# Redesigning a nanobody against a putative gamma-glutamylcyclotransferase

The target is a putative gamma-glutamylcyclotransferase from Sordariomycetes.

Target sequence: MAASSQPRPLFVYGTLRALPLLAWALTGDATKISTVEAFVHPAKVSGYARYTVNYRDYPAVIKKDDHEVDGFILLLETKSQRKKLDDFEGDLYTPTAILATLDDGTTMEADIYLWGGDFEALSTEPWELDTFIKERLEDWLDLFEGMELVGESDTE

Starting nanobody, numbered sequentially: QVQLVESGGGLVQPGGSLRLSCAASGSTLSDYIRGWYRQAPGKQRELVAHITSRGYIKYADSVKGRFTISRDNAKNTVYLQMNSLKPEDTAVYYCNERPGPFGLGGLRLDDEYTSWGQGTQVTVSS

The predicted pose of the binder on its target:
Amino acid sequence: MAASSQPRPLFVYGTLRALPLLAWALTGDATKISTVEAFVHPAKVSGYARYTVNYRDYPAVIKKDDHEVDGFILLLETKSQRKKLDDFEGDLYTPTAILATLDDGTTMEADIYLWGGDFEALSTEPWELDTFIKERLEDWLDLFEGMELVGESDTE
Amino acid sequence: QVQLVESGGGLVQPGGSLRLSCAASGSTLSDYIRGWYRQAPGKQRELVAHITSRGYIKYADSVKGRFTISRDNAKNTVYLQMNSLKPEDTAVYYCNERPGPFGLGGLRLDDEYTSWGQGTQVTVSS
Repeated sequence: MAASSQPRPLFVYGTLRALPLLAWALTGDATKISTVEAFVHPAKVSGYARYTVNYRDYPAVIKKDDHEVDGFILLLETKSQRKKLDDFEGDLYTPTAILATLDDGTTMEADIYLWGGDFEALSTEPWELDTFIKERLEDWLDLFEGMELVGESDTE
Repeated sequence: QVQLVESGGGLVQPGGSLRLSCAASGSTLSDYIRGWYRQAPGKQRELVAHITSRGYIKYADSVKGRFTISRDNAKNTVYLQMNSLKPEDTAVYYCNERPGPFGLGGLRLDDEYTSWGQGTQVTVSS
């Protein structure tokens, strides 16, 4: 009974920073933004850089000295929530331990979705959340509308 | 180019069951949506169910609770289990494959990149 049932903190830096998409991924309902905002804590991770993946809407993070990635720490409540996000991100990313710095200057151990694909698939251009939200988010939400979450229970 | 072959159709009485299979071969997409559609005579082809490469599933309201879509990745096959069949389920059932959102960014090309099977007839009649 002493072991925590909560998953490790999770640092998100890409498409899941779009709150309607995060809400859909966790609850199946893109309108439940206030529900998922409770998990969100702005943070940064040093020693990594975020780049556009060629011909894709989403970014990748790789190790890169003297760079910093902004994003969110998610303090999820259940392992089922974590599995939903792992399934959403898929096999091209490997959850990897990192140290994040929160806005108040404190640090926290978390997992980051580190790029596990070919480095040649990455462009040298930085990936911009605002561009994704403006140009692509609606198409992603329209596609996912009405889809069922993979047979997972929220009670884990 | 992907090749999609449907099987498992047939004649069944109302209340019966059938299981359709859609076997894929050749060059398939790594991020895909595979679906079952049906077309009754004189009607437009309509979505029955689809499943994404990540396991997200959608059903048409008319089949929800009666039909189950699933997949076997080792066989590269998608299935449609159809229970409690009704005469209005009578149609040619087609499977297809199209790109998912994690594939080609900026592309909204349902018809251009969609591959279709040849179809299998399902007839529900007493």

Every structure and binding outcome here comes from computation, with nothing measured in a lab.

## The edges of CDR2 and CDR3

Q: The starting nanobody is the first template. Its H50 rests on target M147, and G103 grazes target Y55 and R56. What does H50→N + G103→T do?

A: The predicted effect is negative. T103 meets target R56, but N50 loses M147, perhaps because asparagine is too short. Binder P101 also leaves target W140, and the backbone hydrogen bond to target Y55 shifts from G105 to L104.

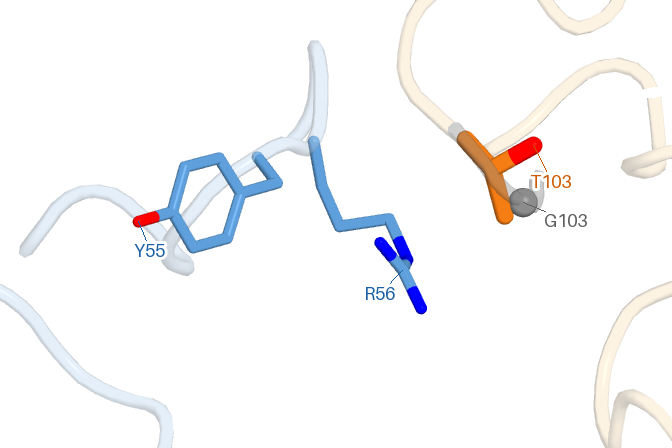
G103→T beside target Y55 and R56, with the old side chain gray, the new one orange and the target blue. In every panel, a dashed line is a polar contact in that particular model; only those that persist from model to model count as bonds in the text.

Q: Binder G55 only brushes target V150, as L107 does target R136. How does G55→Y + L107→F fare?

A: It is strongly disfavored by the calculation. Y55 gains a backbone hydrogen bond with target V150, but F107 finds no lasting partner and binder K58 slips off target G146. The added bulk may unsettle CDR2.

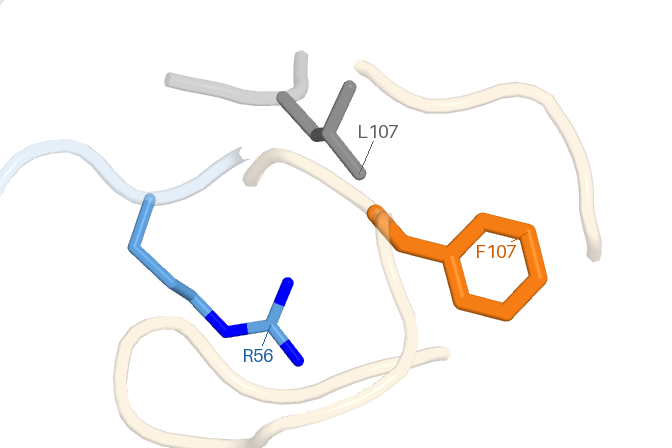
L107→F near target R56, with the old binder overlaid on the new pose.

Q: Binder K58 hydrogen-bonds to the backbone of target E145 and lies against G146 and M147, while G103 and L104 skim target Y55 and R56. What about K58→R + G103→S + L104→I?

A: The modelled interaction gets weaker. The new residues make the same contacts as the old ones, so the cause is unclear.

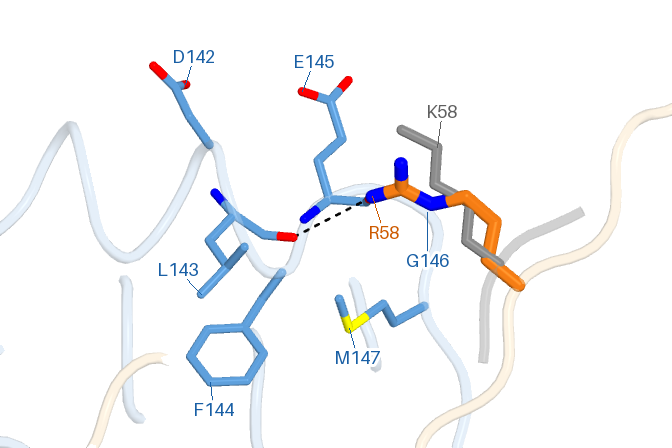
K58→R beside target residues D142 through M147.

Q: Binder H50 leans on target M147, G55 grazes target V150, and G105 shares a backbone hydrogen bond with target Y55. What follows from H50→E + G55→D + G105→M?

A: The combination is predicted to improve binding and becomes the template. E50 keeps the M147 contact and D55 bonds to V150 backbone to backbone, while M105 only brushes target Y55. The new bond may help, but no substitution can be credited alone.

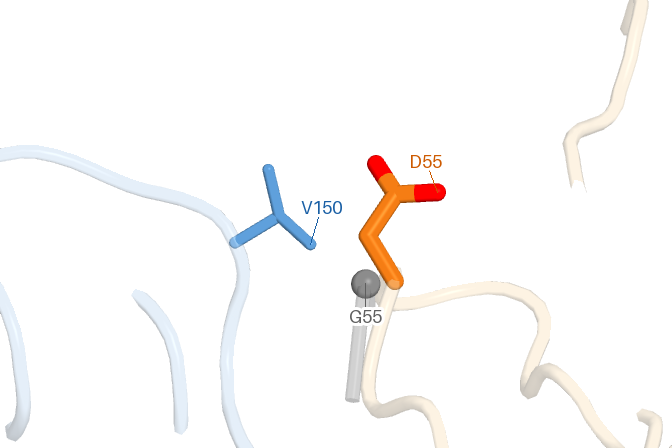
G55→D next to target V150.

Q: Binder D55 now holds that bond to target V150, and L104 lightly touches target Y55 and R56. What happens with D55→L + L104→H?

A: The predicted effect is strongly negative. L55 keeps the bond, and H104 settles against both target residues, bonding to the Y55 backbone. However, binder G103 loses the backbone hydrogen bond it makes to target R56 in this template. Leucine, like tyrosine earlier, may be too bulky or greasy for position 55.

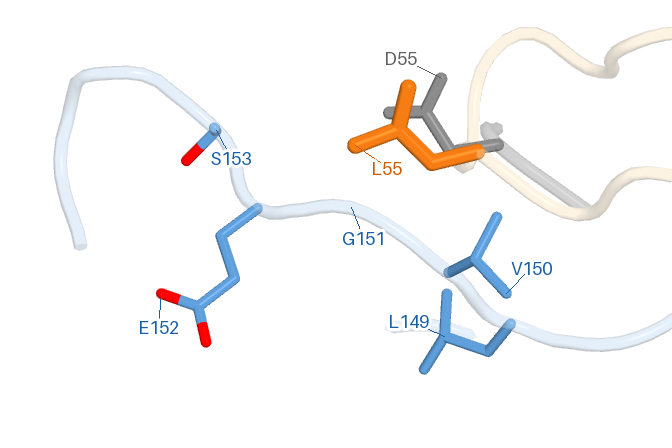
D55→L alongside target residues L149 through S153.

## The CDR3 tip and the CDR2 strand

Q: Binder P101 sits on target W140, L143 and F144, G103 bonds through its backbone to target R56, and L104 grazes target Y55 and R56. What does P101→R + G103→P + L104→P do?

A: It is expected to reduce affinity sharply, and no reliable bound structure emerges. Arginine brings charge to a hydrophobic patch, while the new prolines restrict the backbone and cannot donate hydrogen bonds. Either could disrupt the loop.

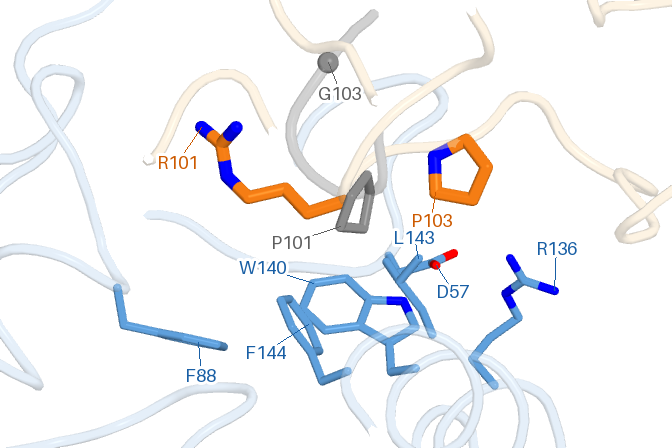
P101→R and G103→P overlaid on the earlier design's pose, with target D57, F88, R136, W140, L143 and F144.

Q: Binder T52 touches target M147, and I57 pairs its backbone with target E148 while resting on V150. How does T52→V + I57→W turn out?

A: It is predicted to impair binding severely, leaving the nanobody's placement uncertain. Valine removes a hydroxyl that may support CDR2, and tryptophan may crowd the backbone pairing.

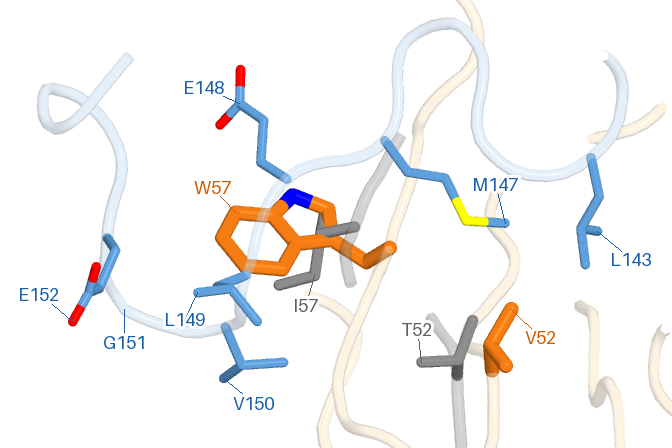
I57→W and T52→V near target L143 and M147 through E152.

## The CDR2 turn and the flank of CDR3

Q: Binder D55 bonds to the backbone of target V150, and L104 skims target Y55 and R56. What comes of D55→G + L104→F?

A: The modelled interaction gets stronger, and this becomes the template. The restored G55 only grazes target E148, L149 and V150, while F104 lies against target Y55. An aromatic ring plausibly suits that tyrosine, although glycine's flexibility may also contribute.

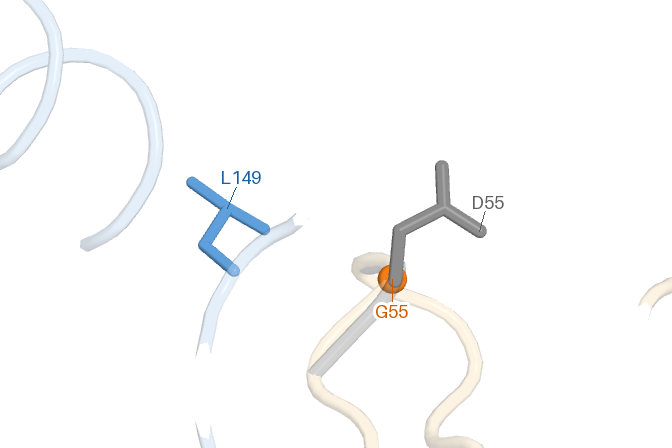
D55→G beside target L149.

Q: In this template, binder L107 covers target D139, W140 and L143. R108 forms a salt bridge with target D57 but also sits near the like charge of target R136. What about L107→Y + R108→F?

A: The pair is expected to enhance affinity and is carried forward. Y107 makes no stable contact, F108 takes over the patch that L107 covered, and binder M105 gains contact with target R56. Placing a ring on W140 and L143 and removing the repulsion may together outweigh the lost salt bridge.

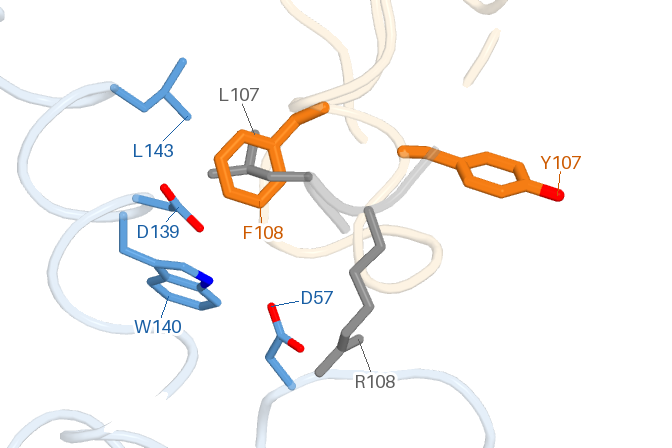
R108→F and L107→Y with target D57, D139, W140 and L143, the old binder overlaid on the new pose.

## Around binder Y56

Q: Binder Y56 nestles among target W24, F88, F144, M147 and L149, and I57 bonds to target E148 and touches V150. What does Y56→H + I57→V do?

A: The modelled interaction gets much weaker. H56 reaches V150 but loses F88 and F144, while V57 keeps its backbone bond and trades V150 for E148. The smaller, more polar ring probably fills this hydrophobic pocket poorly.

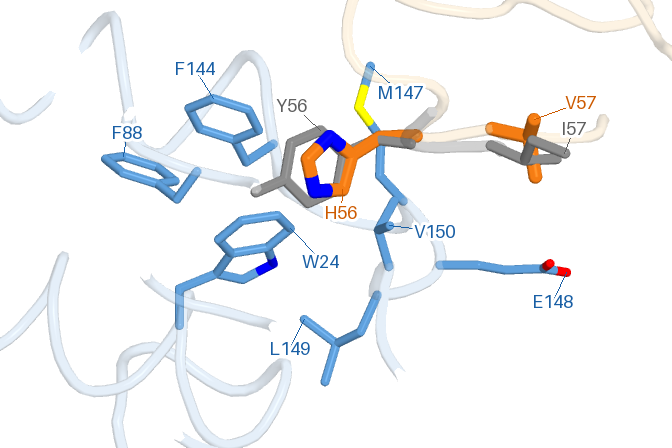
Y56→H and I57→V among target W24, F88, F144 and M147 through V150.

Q: Binder Y56 occupies that pocket, while M105 now bonds to the backbone of target Y55 and rests on Y55 and R56. How does Y56→W + M105→H fare?

A: It is disfavored by the calculation. W56 keeps the same partners. H105 retains the backbone bond but turns its side chain toward target D57 and R136, hydrogen-bonding to both. Those polar contacts may not repay the lost packing, or tryptophan may fit less comfortably.

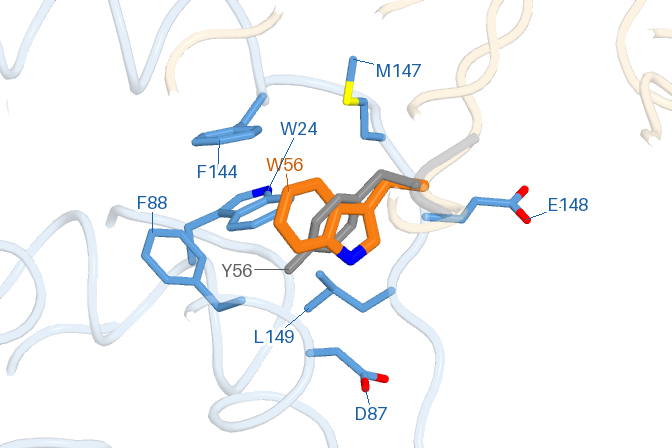
Y56→W among target W24, D87, F88, F144, M147, E148 and L149.

Q: Binder R54 hydrogen-bonds to the backbone of target F88, Y56 fills the neighboring pocket, and M105 lies on target Y55 and R56. What follows from R54→S + Y56→L + M105→G?

A: The predicted effect is strongly negative. S54 has no steady partner, L56 loses F88 while touching target E148, and G105 keeps only its backbone bond. Binder G103 gains a bond to target R56, but I57 loses target E148 and V150, and F102 leaves target F144. Shrinking these side chains seems to loosen both loops.

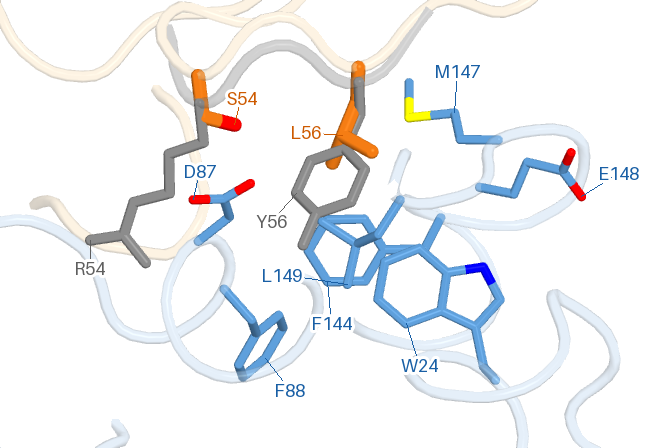
Y56→L and R54→S with target W24, D87, F88, F144, M147, E148 and L149.

## Where both loops approach target F88

Q: Binder P101 sits on target W140, L143 and F144. F102 bonds through its backbone to target Y58 and nests among Y58, F88, W140 and F144, while F104 touches target Y55. What about P101→G + F102→D + F104→I?

A: The calculation disfavors it heavily and yields no trustworthy complex. Aspartate puts a charge in an aromatic cluster, and glycine gives up proline's rigidity and surface, so the loop probably loses its anchor.

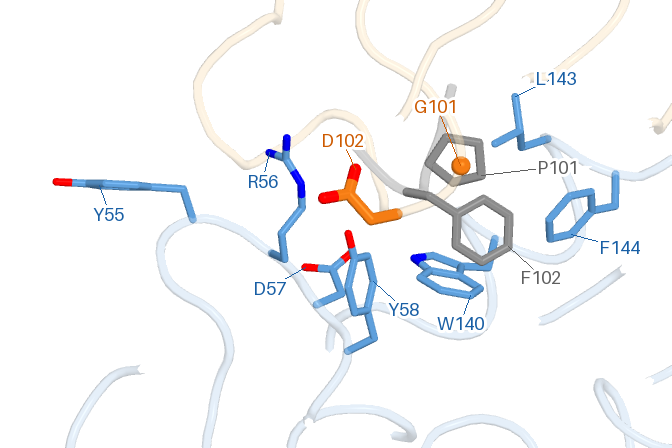
F102→D and P101→G facing target Y55 through Y58, W140, L143 and F144.

Q: Binder R54 bonds to the backbone of target F88, and F104 rests on target Y55. What does R54→S + F104→L do?

A: It is expected to reduce affinity. S54 merely brushes target D87 and L149, and L104 lies on target R56 instead of Y55. Binder G103 gains a bond to R56 and M105 reaches target D57, but F102 loses target F144. Serine is probably too short to replace arginine's bond, and the missing ring may matter too.

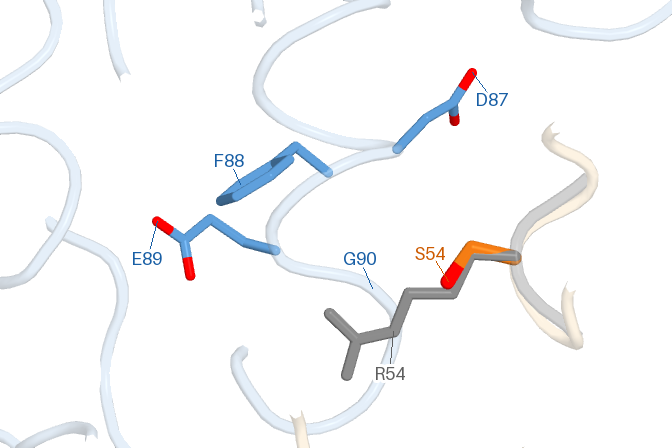
R54→S near target D87, F88, E89 and G90.

Q: Binder G103 skims target Y55 and R56, while M105 lies against both and bonds to the Y55 backbone. How does G103→Q + M105→D turn out?

A: It is predicted to impair binding. Q103 makes a backbone hydrogen bond to R56, but D105 hardly touches that arginine despite its opposite charge. Binder Y56, F102 and F104 lose target F88, F144 and Y55, respectively, which suggests that a local change can shift the wider interface.

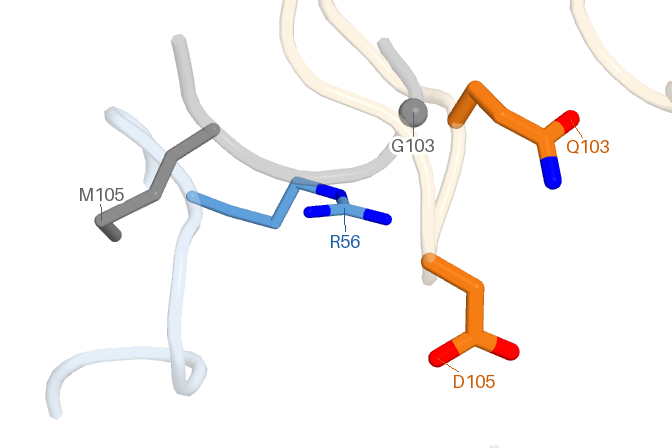
M105→D and G103→Q near target R56, with the old binder overlaid on the new pose.

Q: Binder T52 touches target M147, G55 now bonds to the backbone of target V150, and Y56 fills its pocket. What comes of T52→A + G55→L + Y56→F?

A: The modelled interaction gets far weaker, with no dependable binding pose. Leucine at 55 and loss of the T52 hydroxyl both appeared in earlier setbacks, so tyrosine's missing hydroxyl need not be the cause.

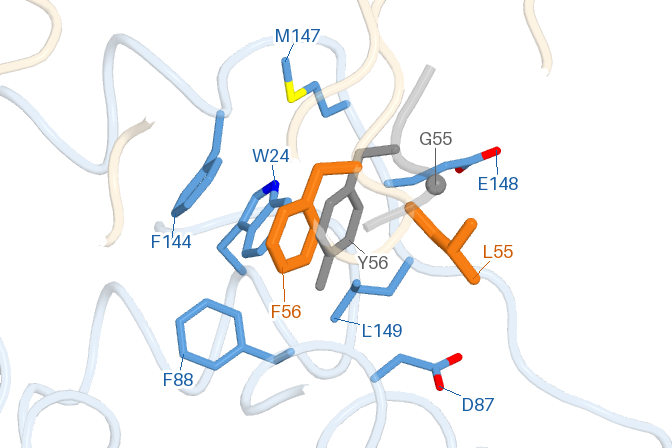
Y56→F and G55→L with target W24, D87, F88, F144, M147, E148 and L149.

## What this target wants

The best design carries H50→E + L104→F + G105→M + L107→Y + R108→F. It is strongly favored over the start by the calculation, and its interface is predicted with confidence.

Final sequence: QVQLVESGGGLVQPGGSLRLSCAASGSTLSDYIRGWYRQAPGKQRELVAEITSRGYIKYADSVKGRFTISRDNAKNTVYLQMNSLKPEDTAVYYCNERPGPFGFMGYFLDDEYTSWGQGTQVTVSS

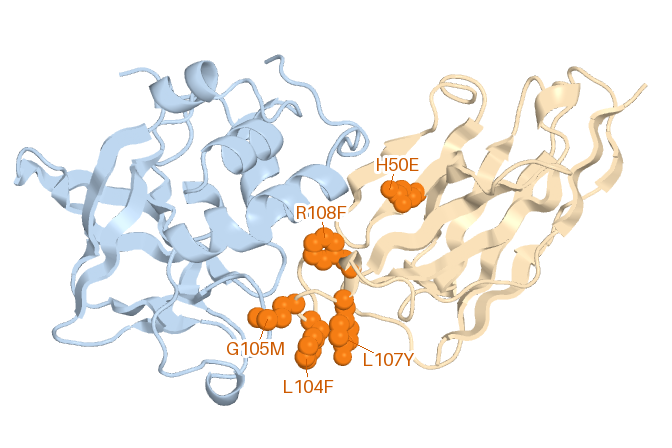
The final complex, with the target pale blue, the binder pale orange and side chains that differ from the start as orange spheres.

The predictions favor a hydrophobic, largely aromatic center. Binder Y56 fills the pocket around target W24, F88 and F144, while P101 and F102 cover target W140 and F144. On the flanks, they favor phenylalanine at 104 against target Y55, methionine at 105 along target Y55 and R56, and phenylalanine at 108 over target D139, W140 and L143.

In CDR2, they favor backbone pairing of G55 and I57 with target V150 and E148. The long side chains of R54 and K58 reach the backbone of target F88 and E145, and E50 and T52 rest on target M147.

Designs are disfavored when they put bulky hydrophobic residues at 55, replace T52 or Y56, shorten R54, add a side chain at 103, or bring charge to 101 or 102. Because substitutions always came in groups, these patterns are inferences. Extra hydrogen bonds are an unreliable guide here, since several designs gain them and are still predicted to bind more weakly.